# A nanobody against a RelE/ParE family toxin

The starting design was a 116-residue nanobody (VHH), modelled against a type II toxin-antitoxin system RelE/ParE family toxin from Peptococcus. Every structure and binding effect described here was predicted by computation, and none is an experimental result.

Target: METVLLDDNRQLAQFLKQQRVSQEVFLQRALVRYRDVVRLHPEKIKTVPGAKHKGAMIFEFKLPFEAYRSFRVAFVRQDRQLRIIFASHEIKKKEFTKALKKTALVD

Starting design: QVQLQESGGGLVQAGGSLRLSCAASGNISGIGYMGWYRQAPGKEREFVAGILFGSTFYADSVKGRFTISRDNAKNTVYLQMNSLKPEDTAVYYCAAKDFLTNKDYWGQGTQVTVSS

Here is the predicted structure of the unmutated complex.
Amino acid sequence: METVLLDDNRQLAQFLKQQRVSQEVFLQRALVRYRDVVRLHPEKIKTVPGAKHKGAMIFEFKLPFEAYRSFRVAFVRQDRQLRIIFASHEIKKKEFTKALKKTALVD
Amino acid sequence: QVQLQESGGGLVQAGGSLRLSCAASGNISGIGYMGWYRQAPGKEREFVAGILFGSTFYADSVKGRFTISRDNAKNTVYLQMNSLKPEDTAVYYCAAKDFLTNKDYWGQGTQVTVSS
């Protein structure tokens, strides 16, 4: 069974505080969404072209969170683990990618 | 350019078994997902089983009866279907996703018919 973890970085920690979302709830919702996407809509998991995190390919998907908000989530895969490295309220892929590429998370 | 070729379909009695194969060829270095889908007449295509980076996933309707596996050396994915039911009758499609290009690929399908 694949494990989903939050990366220990300041960008992600500050995002969750700003959104007033606990790490536990965020992880549970991300795990459920990830498994639904793979089972039903694997086409919705995409790469962030031209971007890597410590040499690893970056993947992203949209995370509907509540009736009134959604996030977009970036993750890397490492040794049977999915490590979430970044999240944003910006759900448009182009703007999400732009925001991610401005961070030190991208090589 | 990825080509997917399914094989192993056919007619089988209820309770029987079949093994489907899907061989991937072409520029396959970016393929990180392969899976099986099925479509019965008059119904929408539905997910059956998939492998994403070595992790397996199954539709609830096939858990415990179907097993997906992948031979990385041959870039071939298999679907072992046991305890087949007439409800499993469908055209089975192999699908793959290339994560370097974000492109999806589909095979032509193979018919599985389970008689009562």

Residues are numbered sequentially along each chain, without an antibody numbering scheme. On the target's helical surface, the binder's Y33 (CDR1) and framework Y37 rested on P42, while framework F47 lay against R39 and D60 formed a salt bridge with it. In CDR2, L52 touched target Y34 and V38, F57 also covered V38, and S55 hydrogen-bonded to E2. Binder F53 reached the target's strand residues F59 and R77.

CDR3 followed a target loop, with F99 against I45, T47 and nearby F59, L100 against M57, and N102 against K46. Both F99 and N102 hydrogen-bonded to target T47, and binder K97 to the backbone of target E43. Each trial was compared with the baseline, the best design up to that point.

## Trial 1: K97P

K97P, at the base of CDR3, ranked worse. The lysine had lain along target E43 and hydrogen-bonded to its backbone. Proline removed a positive charge near target K46, but it cannot donate a hydrogen bond and may have distorted the loop. The variant could not be placed reliably, and K97 stayed.

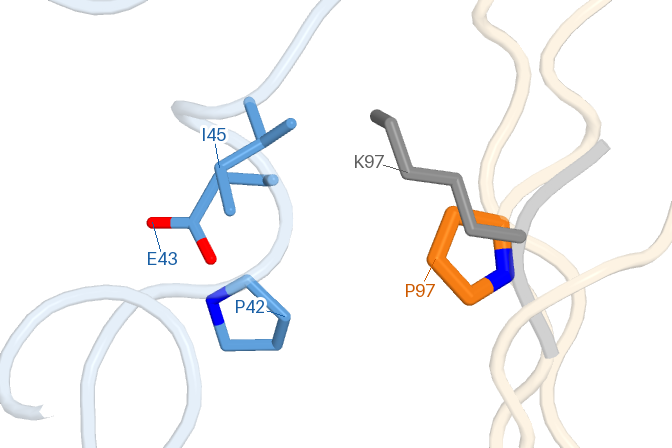
K97P laid onto the baseline pose near target P42, E43 and I45, with the old side chain gray, the new one orange and target residues blue. Only one of the repeated predictions is pictured each time, with dashes for its possible hydrogen bonds; a bond that most other predictions lack is treated as absent in the text.

## Trial 2: S55N and F57W

Together, S55N and F57W in CDR2 were predicted to weaken binding. Serine had hydrogen-bonded to target E2, and phenylalanine had covered V38. Both replacements were larger and may have crowded the helix, but the pose was uncertain and neither could be singled out. The pair was dropped.

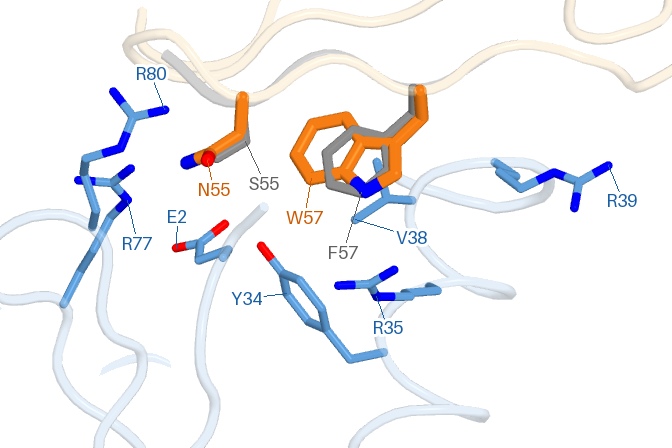
S55N and F57W laid onto the baseline pose, with target E2, Y34, V38 and R39 among the residues drawn.

## Trial 3: F57D

F57D alone also ranked lower and was discarded. Aspartate is costly to strip of water and offers little to the nonpolar target V38, which the ring had covered. That mismatch was a plausible cause, though no dependable pose emerged.

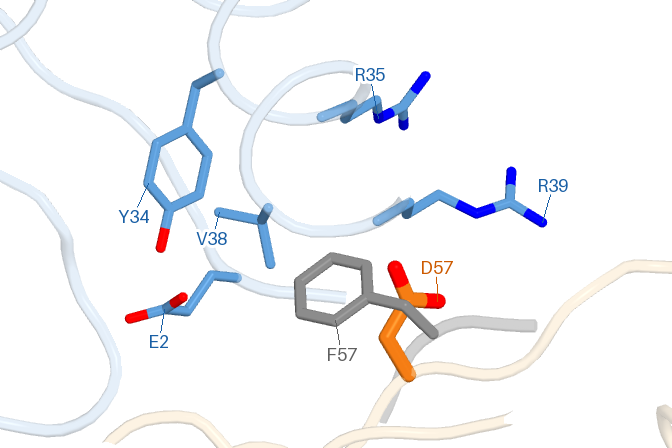
F57D with target Y34, R35, V38 and R39.

## Trial 4: Y33N

The CDR1 substitution Y33N ranked better and became the baseline. Tyrosine had rested on target P42, whereas asparagine only grazed it. Elsewhere, binder L52 and F57 left target V38 for R39, F57 also reached L40, and binder F47 lost R39. Asparagine added no clear contact of its own, so removing the ring may have helped by letting the binder settle differently.

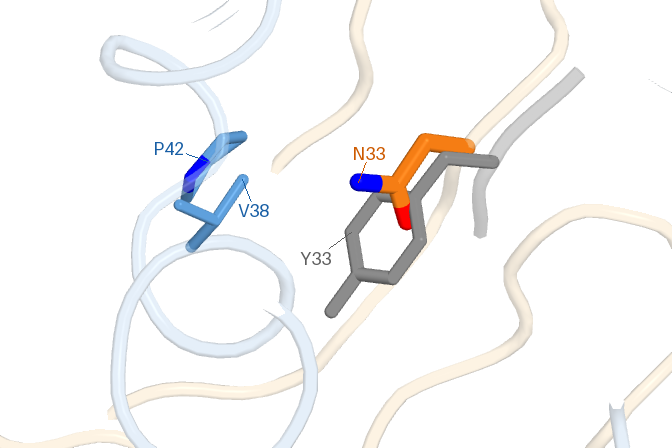
Y33N beside target V38 and P42.

## Trial 5: D104H

D104H in CDR3 ranked far worse, leaving the baseline unchanged. The aspartate had only brushed target P42 and E43, and the variant's position was uncertain, so the contacts did not explain the loss. One possibility is that D104 supported the shape of CDR3, perhaps through the binder's own K97.

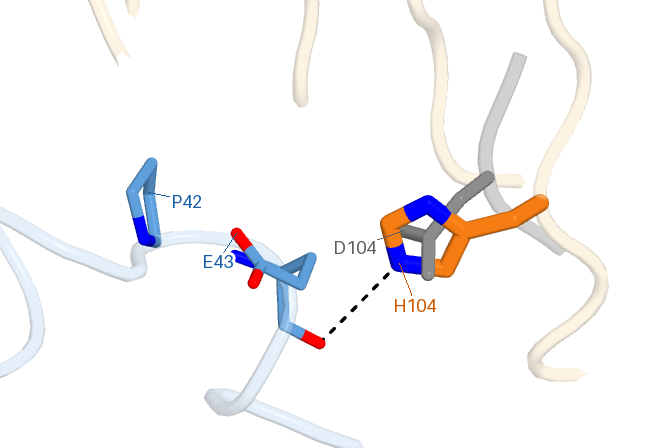
D104H near target P42 and E43.

## Trial 6: F53N

A large predicted weakening followed F53N in CDR2. In this baseline the ring sat among target I45, F59, F75, R77 and L82, a mostly nonpolar group, and its backbone hydrogen-bonded to R77. A small polar amide probably could not fill that space. No convincing pose was found, and F53 was retained.

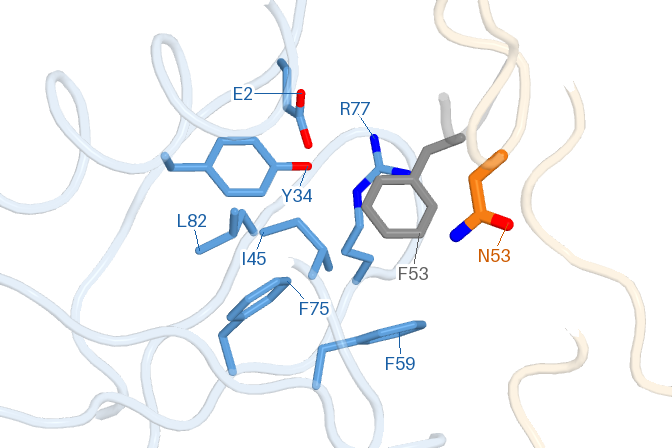
F53N among target I45, F59, F75, R77 and L82.

## Trial 7: N102G

N102G in CDR3 ranked much lower and was set aside. Asparagine had lain against target K46 and T47, hydrogen-bonding to both the backbone and side chain of T47. Glycine has no side chain for this work and makes a loop more flexible, either of which could account for the unresolved pose.

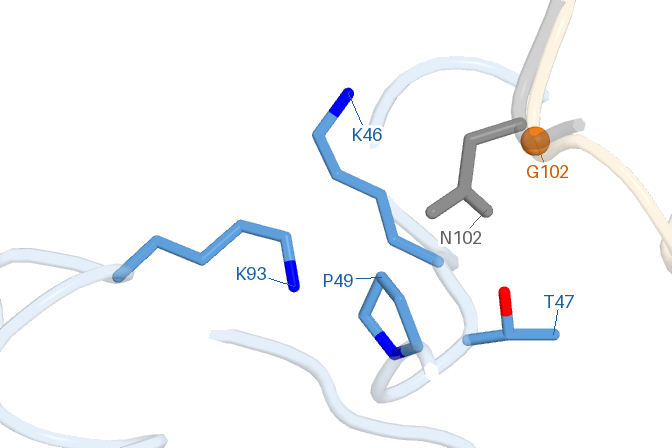
N102G laid onto the baseline pose beside target K46, T47, P49 and K93.

## Trial 8: F99N

With F99N, also in CDR3, the design ranked far worse. Phenylalanine had contacted target I45, T47 and F59 while its backbone bonded to T47. Asparagine could in principle keep that bond, so lost nonpolar surface was the likelier cause. The variant had no reliable placement and was not kept.

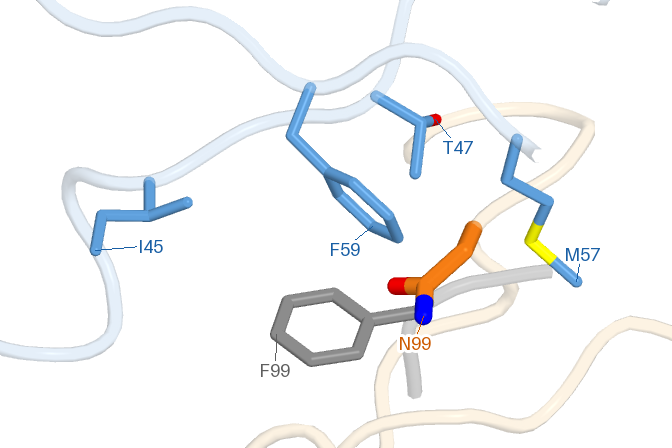
F99N with target I45, T47, M57 and F59.

## Trial 9: F57L

F57L was predicted to weaken binding, and the baseline stood. Phenylalanine had spanned target R39 and L40, but leucine reached only R39. Binder Y37 traded its contact with target P42 for a hydrogen bond to E43, and binder F47 moved onto P42. Meanwhile, binder L52 lost target Y34 and F99 lost I45. In this arrangement, the shorter reach and lost packing apparently outweighed the gains.

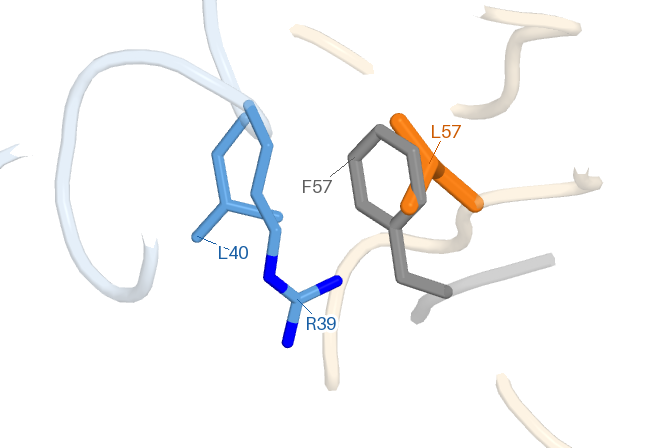
F57L against target R39 and L40.

## Trial 10: L52K

L52K in CDR2 ranked far lower and was not adopted. Leucine had nestled against target Y34 and R39. Lysine would bring a positive charge near that arginine and might be partly buried, although the pose was too uncertain to confirm either penalty.

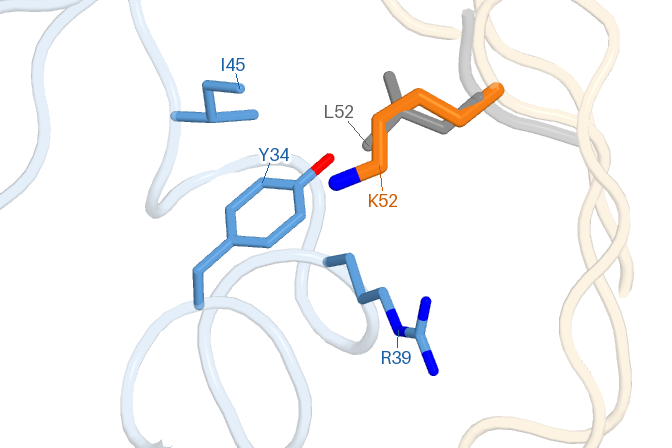
L52K laid onto the baseline pose near target Y34, R39 and I45.

## Trial 11: L52F and K97A

Combining L52F with K97A was predicted to weaken binding greatly. Phenylalanine added bulk where leucine had met target Y34 and R39. Alanine removed a lysine that, in this baseline, touched target P42 and hydrogen-bonded to the backbone of P42 and I45. Either change could have cost the design its well-defined pose, and both were discarded.

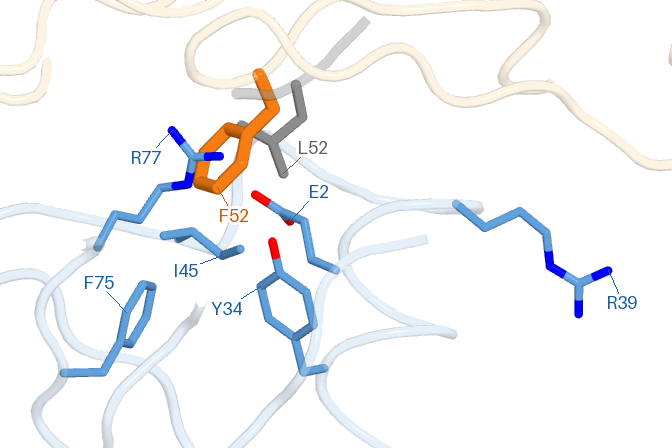
L52F with target Y34, R39, I45, F75 and R77.

## Trial 12: N33Q and F99W

The pair N33Q and F99W ranked higher, giving a new baseline. Asparagine had scarcely reached target P42, while the longer glutamine hydrogen-bonded to its backbone. Tryptophan kept the backbone bond to target T47 and the packing against T47 and F59, and exchanged I45 for M57, whose flexible nonpolar side chain suits a broad ring.

Binder Y37 moved from target P42 to E43, where it gained a hydrogen bond. Binder F47 regained target R39, and L52 lost Y34 and R39. Neither substitution was tried alone, so the credit could not be divided.

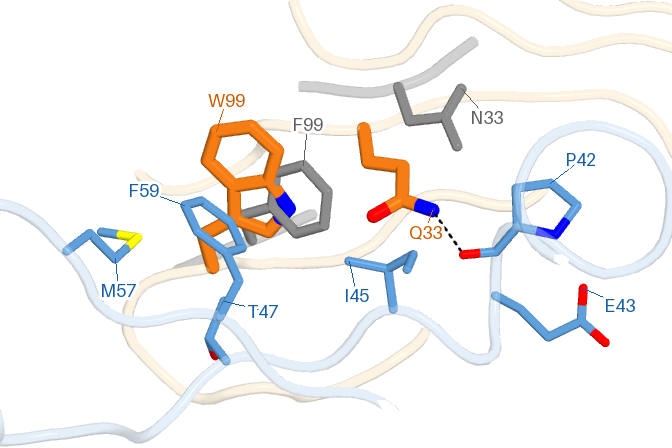
N33Q and F99W with target P42, E43, I45, T47, M57 and F59.

## Trial 13: F57L

On this baseline, F57L was predicted to strengthen binding and was carried forward. Phenylalanine had by now returned to target V38, and leucine kept that contact, so the contacts alone did not explain the gain. Leucine may have fitted well against a compact valine while being too short to span R39 and L40 in trial 9. The same substitution ranked differently once its surroundings changed.

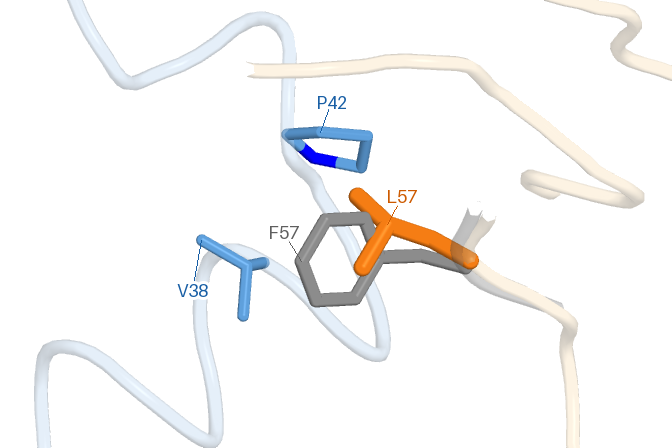
F57L beside target V38 and P42.

## Trial 14: W99N

W99N ranked far worse, so tryptophan remained. Asparagine preserved the backbone bond to target T47 and still touched T47 and M57, but lost F59. The pose shifted: binder Q33 lost its bond to target P42, and binder F53 slipped from F75 and R77 toward I45. New contacts from binder L52 to P42 and S55 to R77 did not compensate. As in trial 8, the result suggested that position 99 needed a large ring reaching F59.

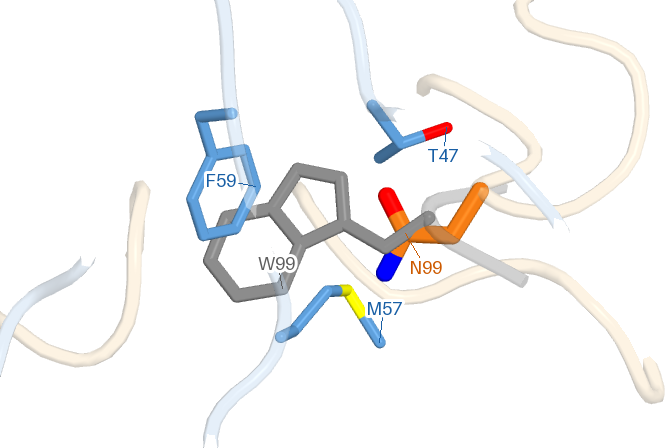
W99N with target T47, M57 and F59.

## Trial 15: F53T and G54P

F53T with G54P, both in CDR2, ranked much lower and was dropped. Threonine replaced the ring that had lain against target F59, F75 and R77, and proline restricted the backbone at a glycine with no lasting target contact. Either could have accounted for the doubtful pose.

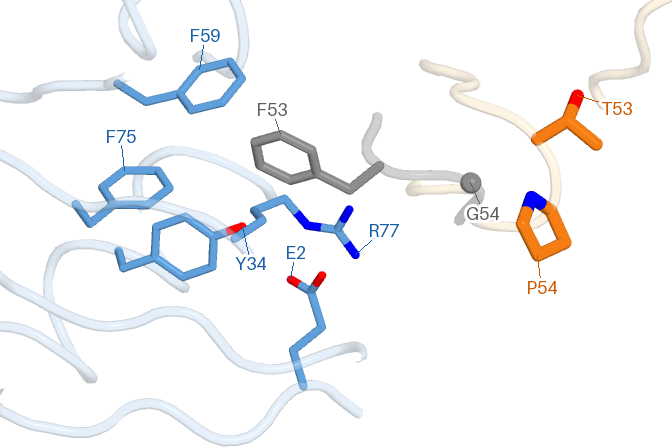
F53T and G54P laid onto the baseline pose near target F59, F75 and R77.

## Trial 16: W99N and D104M

A large drop in rank accompanied W99N with D104M, and neither was kept. Asparagine again held target T47 and M57 but lost F59. Methionine touched target E43, where aspartate had made no persistent contact. In the shifted pose, binder F53 gained target I45, S55 bonded to R77, and K97 bonded to the I45 backbone. However, binder Q33 lost its P42 bond, Y37 its E43 packing and F53 its F75 contact. Since W99N alone had already fared badly, D104M could only be said not to rescue it.

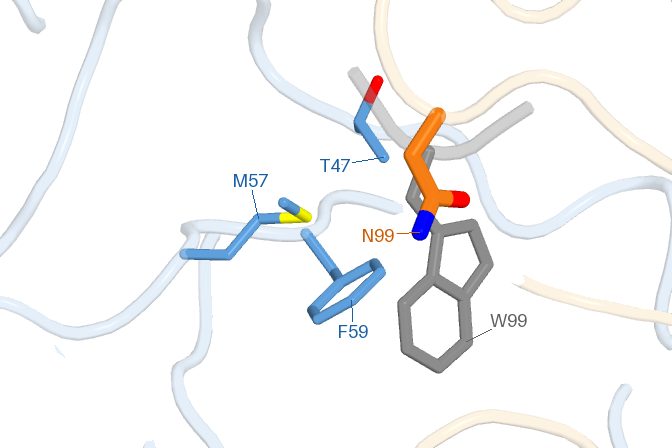
W99N beside target T47, M57 and F59.

## Trial 17: N102G

Tried on the current baseline, N102G again ranked far worse and was discarded. Asparagine had been lying along target K46, T47 and P49 and hydrogen-bonding to the T47 backbone. The pose became unreliable, as in trial 7, suggesting that both baselines depended on this side chain.

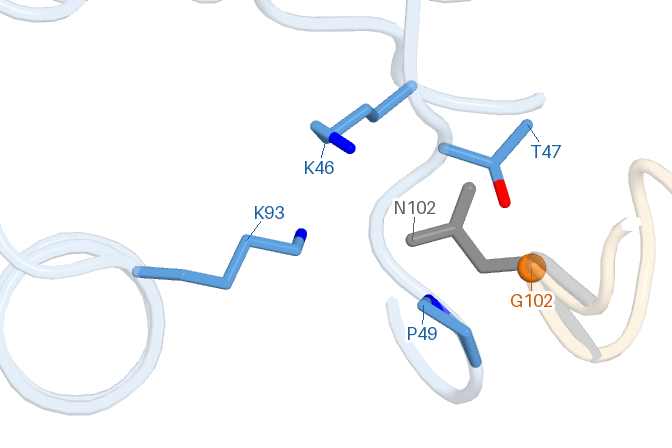
N102G laid onto the baseline pose with target K46, T47, P49 and K93.

## Trial 18: G54P

G54P by itself was predicted to weaken binding sharply, and glycine stayed. With no regular target contact to lose, the unresolved pose pointed to an indirect effect. Glycine allows backbone angles that proline cannot adopt, and CDR2 may have needed them to present the neighboring F53. This substitution alone could have explained trial 15.

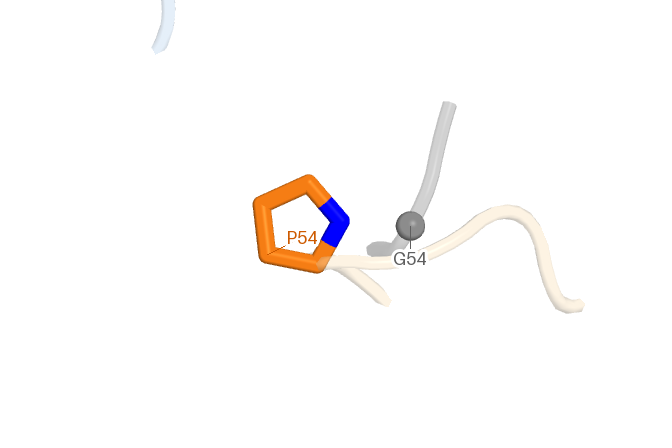
G54P laid onto the baseline pose, with no target residue close enough to be drawn.

## Trial 19: G54P and T56K

Pairing G54P with T56K ranked far lower than the baseline, which was retained. Neither original residue had consistently touched the target, and the variant could not be placed with confidence. Lysine did not offset the proline, and its own effect remained unknown.

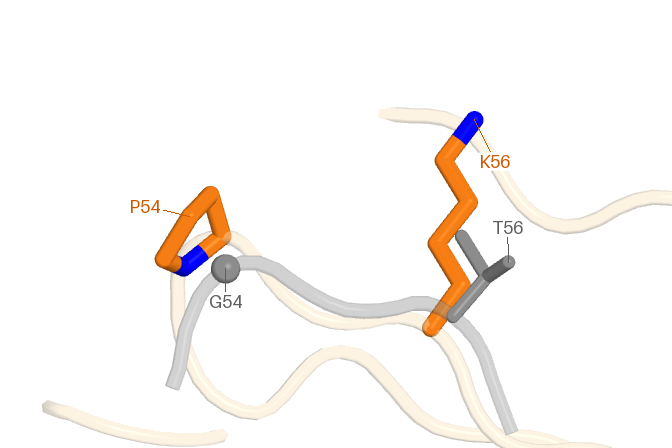
G54P and T56K laid onto the baseline pose, with no target residue close enough to be drawn.

## The final design

The best design came from trial 13 and differed from the start by Y33Q, F57L and F99W. It ranked far better than the starting design, and its interface was predicted with confidence.

Final design: QVQLQESGGGLVQAGGSLRLSCAASGNISGIGQMGWYRQAPGKEREFVAGILFGSTLYADSVKGRFTISRDNAKNTVYLQMNSLKPEDTAVYYCAAKDWLTNKDYWGQGTQVTVSS

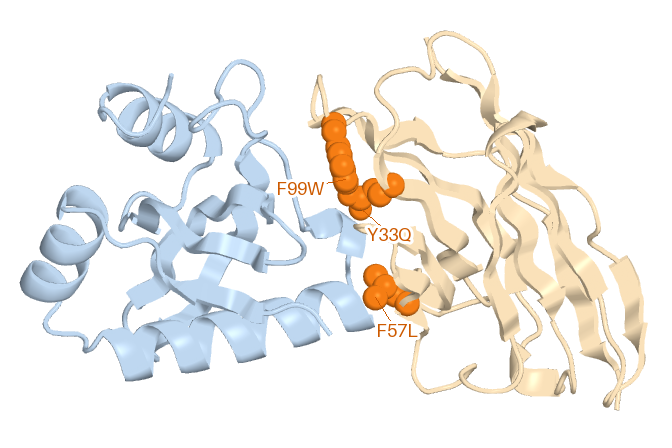
The whole final complex, with the target pale blue, the binder pale orange and side chains that differ from the start shown as orange spheres.

## What this target wants from a binder

The predictions favored large aromatic side chains at binder positions 53 and 99, on either side of a shared contact with target F59. F53 also covered target F75 and R77, and W99 covered T47 and M57. The target loop around T47 was best met by hydrogen bonds from the backbone of binder W99 and from N102, which also lay along K46 and P49.

Along the helical surface, the best design used a slender amide at position 33 to reach the target's P42 backbone, with binder Y37 and K97 hydrogen-bonding to E43. K97 remained despite the like charge of target K46 nearby. Binder F47 against P42 and the salt bridge from D60 to R39 completed the framework contact, though neither was varied. Position 57 favored a nonpolar side chain, with leucine preferred to phenylalanine only in the later arrangement against V38.

The predictions disfavored asparagine in place of either large ring, glycine at 102, aspartate at 57, lysine at 52, histidine at 104, and proline at 54 or 97. Positions 54 and 104 were sensitive despite barely meeting the target, which suggested preserving the residues that shape the loops along with those that make the contacts.